# A nanobody against a bifunctional nuclease family protein

The target is a Bifunctional nuclease family protein from Halobacteriales, possibly one domain of it.

Target sequence: MDVTIDAVRVAVTDEGPQPIVVLAPDDDEDVLPIFIRLEEGVSIARGMEAEDIGRPLTHDLLLDVMEELGGRVERVVVSELSNHTYIAELHVQTPRGETVIDARPSDSLALAARTGANVEVAEEVFEDGRQSRAQFDDLQDIRDVAEIGP

Starting nanobody, with both chains numbered sequentially: QVQLVESGGGLVQAGGSLKVSCAASGRTFDIFEMAWFRQAPGKEREFVSGIVKSWFTIYADSVKGRFTISRDNTKNTVSLQMDSLKPEDTAVYYCAAGEGQGLPGKRPDNFDYWGQGTQVTVSS

Structure prediction before any mutation:
């Protein structure tokens, strides 16, 4: 099913900041939260801004190298591997044809945010993890909590 | 390895309250989600409630508003406070723990470790 990166939220807890990237389908009141590390959330949020941030982050460098070699991100699919392991399938168009690379959801979403590539979630993954959007609307946006600068 | 031991089950009258607890031991630092499942005789094990990273709570619709899950990482315990109990809540309650990768789970196969269960019986 098709989704968009709706927001990167942060819950401030006794154990510190807990970043969550929120994936939203077009016509659903429910969303899929993915719990990530702070620096991963910062990278996704910077990708969504489409702003010149000065020095390239690791994901910017990765895309620069990929594009220099003739590759282009076509789409990202968040799916379940075995034993509750979740991955993203990074679908890349290359001069040799299309290839699929297994990656962490956080890395693939950081690339999708920068390129505008389609983001998909496997139906069973969404059904297992779906939560009400209202649970996240009161959380702070990561841009308001973390310094997102060079 | 993680070991889970439930406690606090028993017999209670309809409308009453009961608290079940689960003590976790071993390599608990990698646990992402802890949950309660239940199984009534002749039925499949069903998700009741989960807690992600000690704060984010998930409830099955049938228990929402009546049950409260909490986790105390200092004591490595997760608890389920069950209020307004109904005979339909009668089941063996199982504690489960998963080392997931950032996505919450509600299926039994989303969880790596299981306790032996504690019986909760709600009489009319």
């Amino acid at each position: 099913m098709d989704v968009t990166i709706d927001a990167v939220r942060v819950a401030v807890t006794d154990e510190g900041p807990q970043p969550i990237v929120v994936l939203a389908p077009d016509d659903d009141e429910d969303v899929l939260p993915i719990f990530i590390r702070l620096e991963e959330g910062v990278s996704i949020a910077r990708g969504m801004e489409a702003e010149d941030i000065g020095r390239p982050l690791t994901h910017d460098l990765l895309l620069d190298v990929m594009e220099e070699l003739g590759g282009r991100v076509e789409r990202v699919v968040v799916s379940e591997l075995s034993n509750h392991t979740y991955i993203a399938e990074l679908h890349v168009q290359t001069p040799r044809g299309e290839t699929v690379i297994d990656a962490r959801p956080s890395d693939s979403l950081a690339l999708a945010a920068r390129t505008g590539a389609n983001v998909e979630v496997a139906e069973e993954v969404f059904e297992d993890g779906r939560q009400s959007r209202a649970q996240f609307d009161d959380l702070q946006d990561i841009r308001d909590v973390a310094e997102i600068g060079p | 390895q993680v070991q889970l031991v439930e406690s606090g089950g028993g017999l209670v009258q309809a409308g009453g309250s009961l608290k079940v607890s689960c003590a976790a031991s071993g390599r608990t630092f990698d646990i992402f989600e802890m949950a309660w499942f239940r199984q009534a005789p002749g039925k499949e094990r069903e998700f009741v409630s989960g807690i992600v990273k000690s704060w984010f709570t998930i409830y099955a619709d049938s228990v929402k508003g009546r049950f409260t899950i909490s986790r105390d990482n200092t004591k490595n315990t997760v608890s389920l406070q069950m209020d307004s109990l109904k005979p339909e809540d009668t089941a063996v309650y199982y504690c489960a723990a998963g080392e997931g990768q950032g996505l919450p789970g509600k299926r039994p196969d989303n969880f790596d470790y299981w306790g032996q269960g504690t019986q909760v019986t709600v009489s009319s």

Every structure and every outcome below is computed by a structure prediction model, and no experiment has confirmed any of them.

## CDR3 and CDR2 against the target's strands

What verdict would you give K106->P, a swap in the binder's CDR3, for binding the target? Strongly unfavourable: predicted binding falls far below the baseline, which here is the starting design and stays so. K106 lies close to the target's D128, R130 and Q131 without holding any of them firmly. With P106 the model doesn't settle on a placement it trusts, so there are no new contacts to read. One likely factor is charge, since proline gives up lysine's positive charge beside the acidic D128.

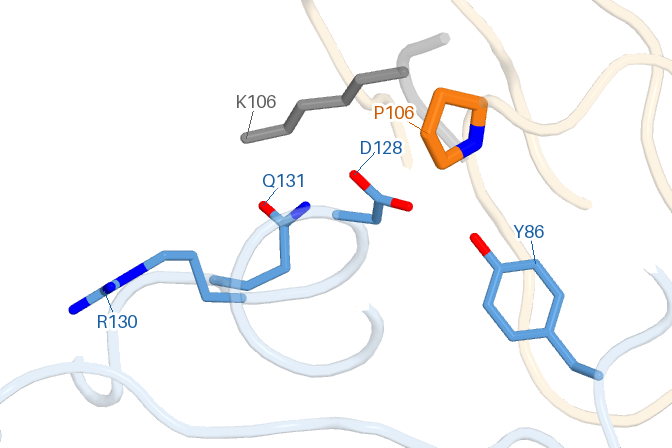
K106->P in close-up, with the old side chain in gray, the new one in orange, and the target's Y86, D128, R130 and Q131 in blue. In every panel, a dashed line is a polar contact in that particular model; only those that persist from model to model count as bonds in the text.

Where does the W55->Y variant, changed in CDR2, stand relative to the baseline in terms of binding the target? Behind it, by the model's prediction, so W55 stays. In the baseline, W55 lies across the target's A11, T13, Q18, I20 and F35. Y55 keeps A11 and T13 and reaches L139, but it loses Q18, I20 and F35. Elsewhere, the binder's Q101 picks up the target's I36, while I58 lets go of Q131 and R107 no longer packs against D128. Tyrosine's smaller ring probably covers less of this surface than tryptophan's double ring.

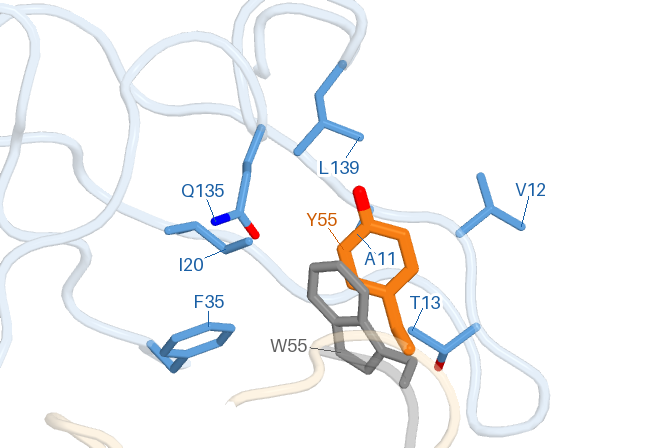
W55->Y in close-up, with the target's A11, V12, T13, I20, F35, Q135 and L139.

Is L103->G, in the middle of CDR3, likely to strengthen binding? Yes, the model expects a gain, and G103 becomes part of the baseline. L103 nestles against the target's L32, I34 and Y86, and glycine gives all of that up. In return, the backbone of G103 hydrogen-bonds with the backbone of the target's H84. Two CDR1 residues now reach H84 as well: F32 packs against it, and E33 both packs and hydrogen-bonds. There are losses too, namely I58's contact with Q131, R107's salt bridge with E80 and N110's packing on H84. A plausible reading is that removing a bulky side chain lets the binder sit closer to H84.

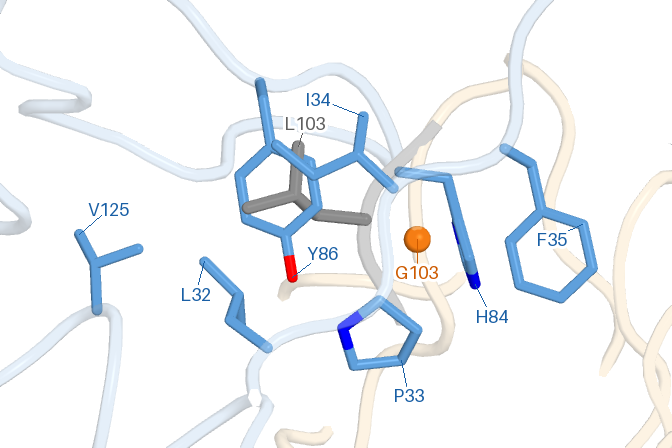
L103->G in close-up, with the target's L32, P33, I34, F35, H84, Y86 and V125.

## CDR1 and CDR2 around the target's F35

Consider the statement that F32->S, in CDR1, would impair recognition of the target. Is it true? Yes, recognition is predicted to be impaired, and F32 stays. F32 packs against the target's F35 and H84, whereas S32 holds nothing steadily. The binder's P104 gains contacts with P33, G129 and Q131, but the backbone hydrogen bonds that E99 and G103 make to H84 disappear. Serine is small and polar, so it probably can't replace an aromatic ring between F35 and H84.

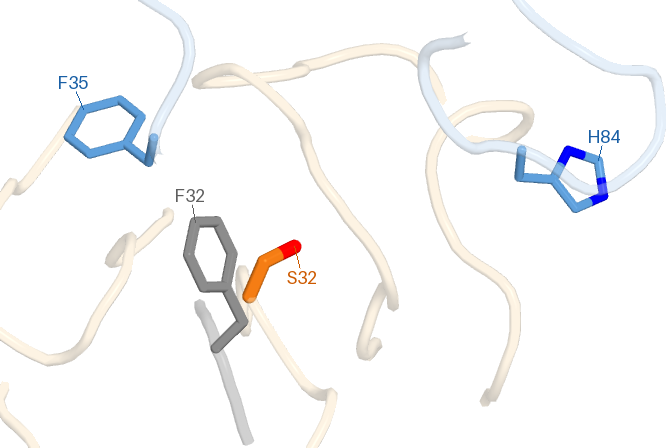
F32->S in close-up, with the target's F35 and H84.

How does binding shift, if at all, with the F56->Y variant, another CDR2 swap? It shifts downward in the prediction, and the baseline keeps F56. That phenylalanine packs on the target's F35, Q131, Q135 and F136. Y56 holds on to all of these except Q135, and W55 nearby loses Q18. The change in contacts is modest. The added hydroxyl may simply be a poor fit for a ring that sits against two target phenylalanines.

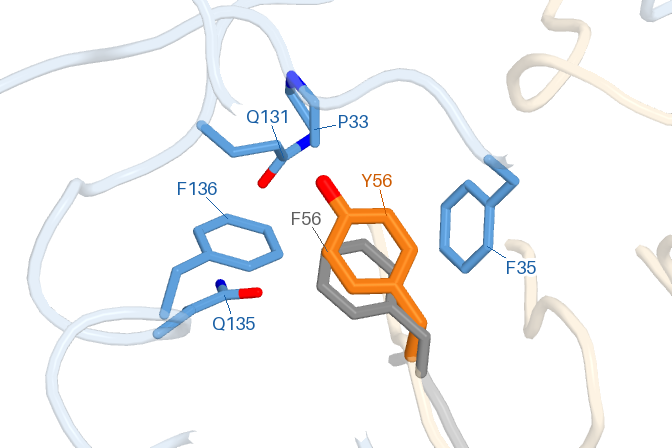
F56->Y in close-up, with the target's P33, F35, Q131, Q135 and F136.

Does F32->G/T57->I, which pairs a CDR1 swap with a CDR2 swap, confer improved recognition of the target? No, recognition is predicted to worsen greatly, and neither swap is kept. G32 loses the packing on the target's F35 and H84. T57 only sits near Q135, while I57 forms a backbone hydrogen bond to it. P104 gains P33 and Q131, and G103 loses its backbone pairing with H84. Since F32->S also does badly by itself, the missing aromatic ring is a likely contributor. How much T57->I adds to the damage can't be told from this pair.

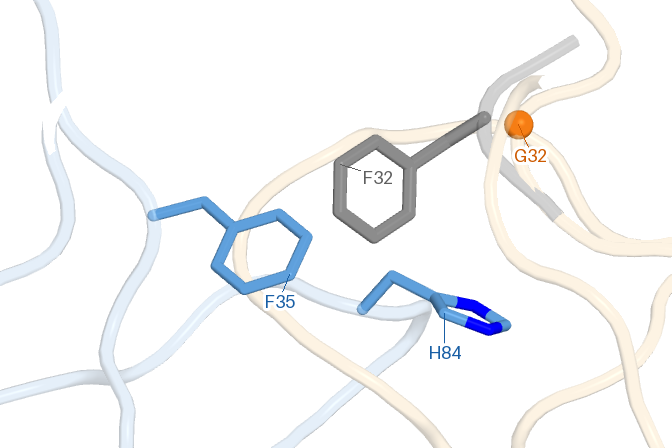
F32->G in close-up, with the target's F35 and H84.

## The glycines of CDR3 and the CDR2 turn

What verdict would you give G100->Q/G103->M, two CDR3 swaps made together, for binding the target? Unfavourable: binding is predicted to go down, and both glycines stay. On paper the new side chains look busy. That of Q100 hydrogen-bonds to the backbone of the target's H84 and packs on that residue, where G100 merely sits near N83, H84 and T85. M103 packs on L32, I34, Y86 and V125, much as the original leucine did. However, the whole binder shifts on the target, G103's backbone bond to H84 is gone, and F32 and E33 both lose H84. Added bulk in this stretch probably pushes the binder out of place, though the pair doesn't show which swap matters more.

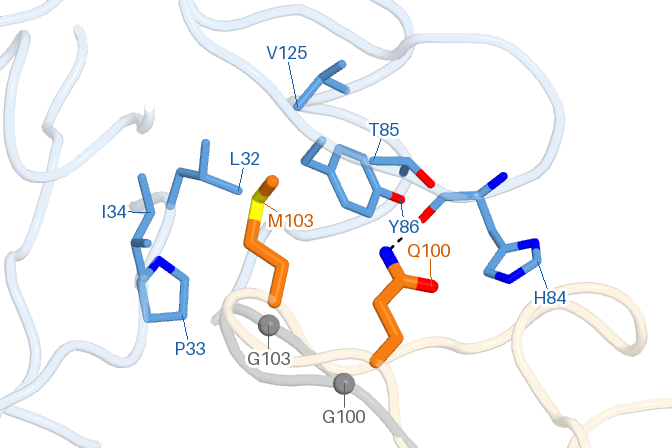
G100->Q and G103->M in close-up, with the target's L32, P33, I34, H84, T85, Y86 and V125.

Where does G98->N, at the start of CDR3, stand relative to the baseline for binding the target? Behind it, according to the model, and G98 remains. The glycine lies near the target's H84 without really engaging it, and N98 does pack there. Yet F32 loses its packing on H84, and E33 loses both its packing and its hydrogen bond. The larger asparagine may be crowding out the CDR1 residues that already use H84.

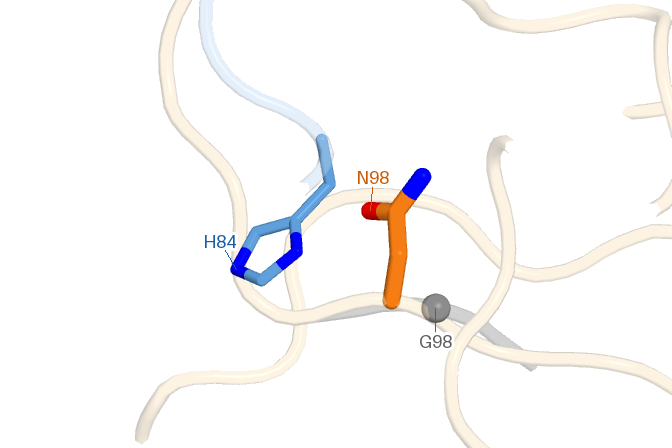
G98->N in close-up, with the target's H84.

Is S54->T, in CDR2, likely to strengthen binding? No, it is probably neutral, and the baseline keeps S54. Both S54 and T54 sit close to the target's E15 without a firm contact, and no other contact changes. The two side chains are small and each carries a hydroxyl, so a flat prediction is unsurprising.

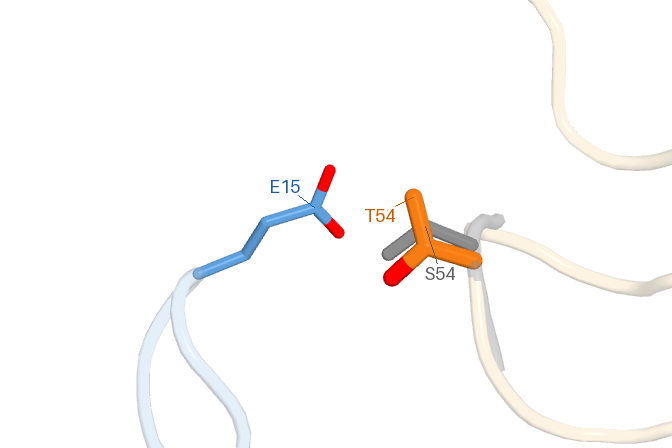
S54->T in close-up, with the target's E15.

## CDR2 and CDR3 working together

Consider the statement that I58->T/G105->A, one swap in CDR2 and one in CDR3, would impair recognition of the target. Is it true? It is not; recognition is predicted to improve, and both swaps join the baseline. T58 stays near the target's Q131, as I58 did, without a steady contact. A105 now packs on H84, which G105 only approached. Around them, P104 gains packing on Q131, K106 gains a backbone hydrogen bond to D128, and the side chain of N110 hydrogen-bonds to the backbone of N83. G103's backbone bond with H84 is lost. Alanine's small methyl group may help by filling space beside H84, but the two swaps came together and the credit can't be divided.

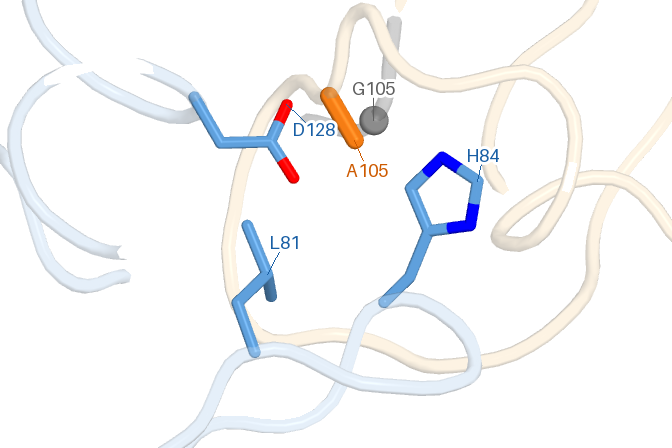
G105->A in close-up, with the target's L81, H84 and D128.

How does binding shift, if at all, with the Q101->S variant, changed in CDR3? It shifts upward in the prediction, and S101 becomes part of the baseline. The direct contact is the same before and after: a hydrogen bond between this residue's backbone and that of the target's H84. The gains lie elsewhere. T58 now hydrogen-bonds to Q131 and packs on it, and K106 pairs backbone to backbone with D128. V52 lets go of F35, and A105 lets go of H84. Because the backbone does the work at position 101, a smaller side chain may simply be easier to accommodate.

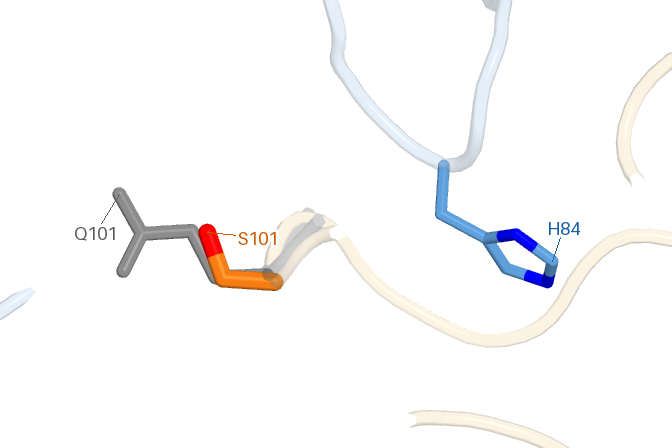
Q101->S in close-up, with the target's H84.

Does F56->Y/N110->I, a CDR2 swap with one late in CDR3, confer improved recognition of the target? No, recognition is predicted to worsen greatly, and the baseline keeps F56 and N110. Y56 still packs on the target's F35, Q131 and F136, and now hydrogen-bonds to Q131 and Q135. N110 has more to lose. Its side chain hydrogen-bonds to D128 and to the backbones of N83 and H84, and its own backbone bonds to H84. I110 replaces all this with packing on L81 and H84. V52 regains F35, A105 regains H84 and R107 forms a salt bridge with D128, but T58 loses Q131 and K106 loses its backbone pairing with D128. Isoleucine's side chain can't form hydrogen bonds, which probably hurts here. F56->Y also did worse alone, so the blame may be shared.

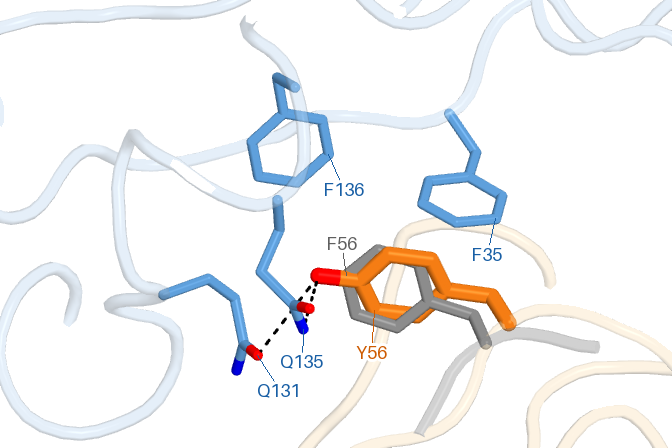
F56->Y in close-up, with the target's F35, Q131, Q135 and F136.

## The end of CDR3 and CDR1 around the target's H84

What verdict would you give D109->L, in CDR3, for binding the target? Neutral: predicted binding is flat, and D109 stays. The aspartate comes near the target's N83 without gripping it, while L109 packs on S82. Other contacts appear too: R107 forms a salt bridge with D128 and a side-chain hydrogen bond to the backbone of L81, and N110 packs on S82. The contacts don't explain why these additions bring no predicted gain.

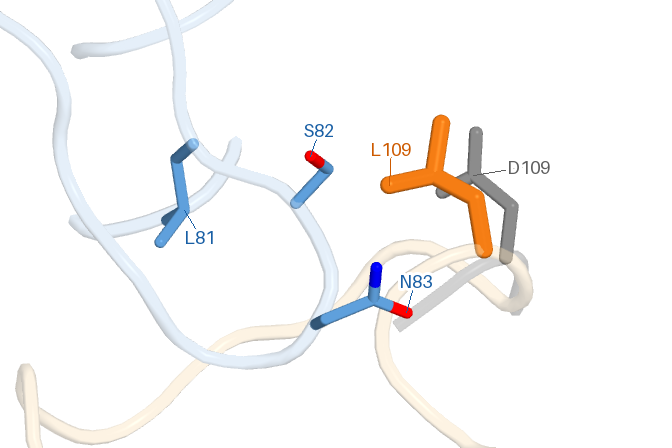
D109->L in close-up, with the target's L81, S82 and N83.

Where does the E33->I variant, changed in CDR1, stand relative to the baseline in terms of binding the target? Far behind it, the model predicts, so E33 stays. E33 hydrogen-bonds to the target's H84 and packs on it, while I33 does neither. V52 gains F35, W55 gains I20 and K53 gains a hydrogen bond to Q18. Against that, T57 loses its backbone bond to Q135, and T58 loses Q131. Isoleucine has no polar group with which to replace glutamate's hydrogen bond, which probably accounts for part of the drop.

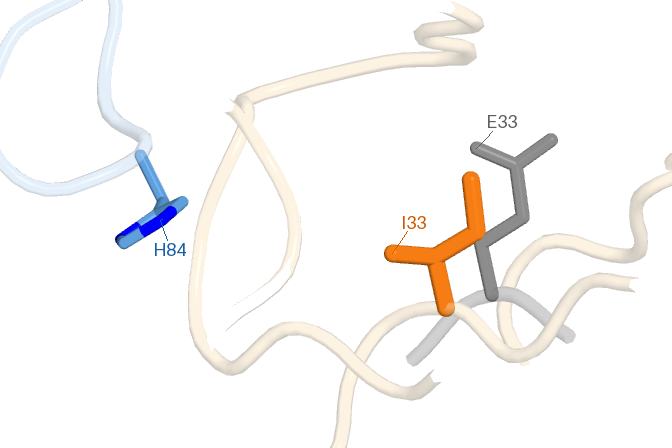
E33->I in close-up, with the target's H84.

Is F111->G, near the end of CDR3, likely to strengthen binding? No, it probably weakens it a great deal, and F111 stays. The phenylalanine packs on the target's H84, while G111 only comes near N83. V52 gains F35, W55 gains I20 and R107 forms a salt bridge with E124. T57's backbone bond to Q135 and both of T58's contacts with Q131 vanish. With no side chain, glycine can't supply the aromatic surface that F111 offers H84.

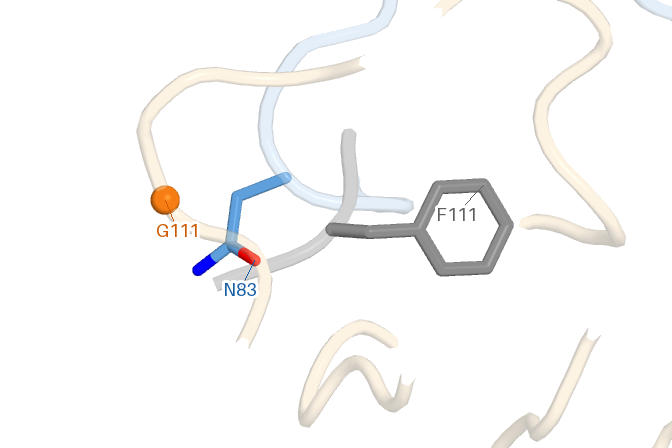
F111->G in close-up, with the old binder laid onto the new pose and the target's N83 drawn.

Consider the statement that E33->Q/P104->V, pairing CDR1 with CDR3, would impair recognition of the target. Is it true? Yes, recognition is predicted to be badly impaired, and neither swap is kept. Q33 still hydrogen-bonds to the target's H84 and packs on it. V104 keeps F35 but loses Q131. V52 gains F35 and W55 gains I20, while T58 loses Q131. The backbone of S101 now bonds to T85 instead of pairing with H84. Glutamine lacks glutamate's negative charge, which may matter beside H84, but the pair doesn't separate that from the change at P104.

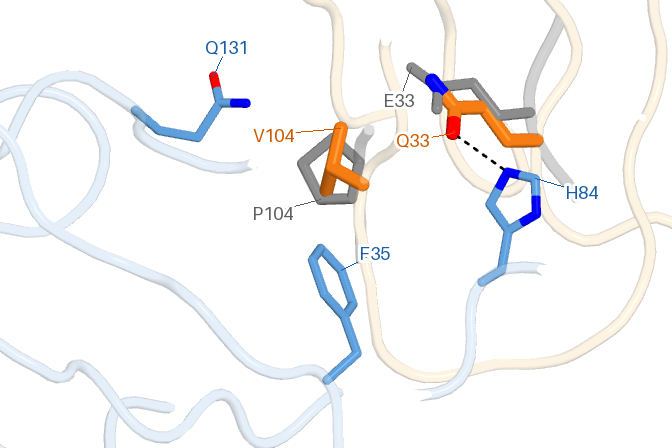
E33->Q and P104->V in close-up, with the target's F35, H84 and Q131.

## The best design and what this target wants

The overall best is the starting nanobody with L103->G, I58->T, G105->A and Q101->S. It is predicted to bind far better than the start.

Best design: QVQLVESGGGLVQAGGSLKVSCAASGRTFDIFEMAWFRQAPGKEREFVSGIVKSWFTTYADSVKGRFTISRDNTKNTVSLQMDSLKPEDTAVYYCAAGEGSGGPAKRPDNFDYWGQGTQVTVSS

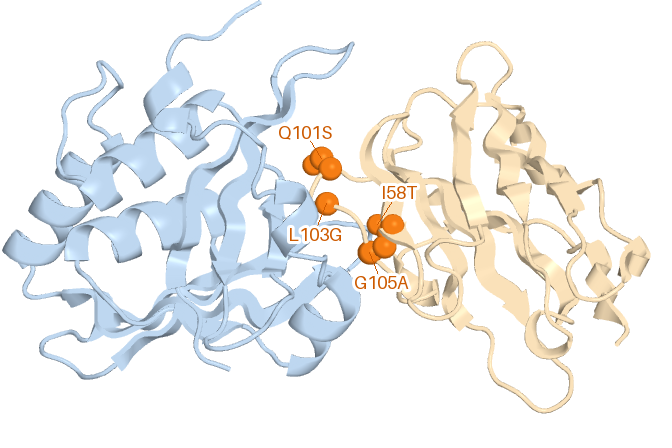
The whole final complex, with the target in pale blue, the binder in pale orange, and the side chains that differ from the start as orange spheres.

The predictions favor a binder that presents aromatic rings to the target's F35 and H84. F32 touches both, W55 and F56 cover F35 and its surroundings, and F111 packs on H84. Smaller residues at 32, 55 and 111 do worse, and even the modest step from F56 to tyrosine costs predicted binding.

H84 also favors an acid at position 33. Isoleucine there is heavily penalized, and glutamine is part of a pair that fares equally badly. At position 110, asparagine's hydrogen bonds to N83, H84 and D128 look valuable, though isoleucine was tried only alongside F56->Y. K106 is best left alone, since proline in its place is strongly disfavored.

Much of CDR3 should stay slim. Glycine beats leucine at 103, and serine beats glutamine at 101, where the backbone makes the contact. Asparagine at 98 does worse than glycine, and larger residues at 100 and 103 together also fail. Alanine at 105 and threonine at 58 came in as a pair, so each is only a reasonable choice. P104 is worth keeping, with similar doubt about its own share. Positions 54 and 109 tolerate the swaps tried, and so offer little predicted gain.

The main thing to avoid is judging a swap by its new contacts alone. Several variants gain contacts near H84 or F35 and still fall behind, often as CDR1 loses H84 or CDR2 loses Q131.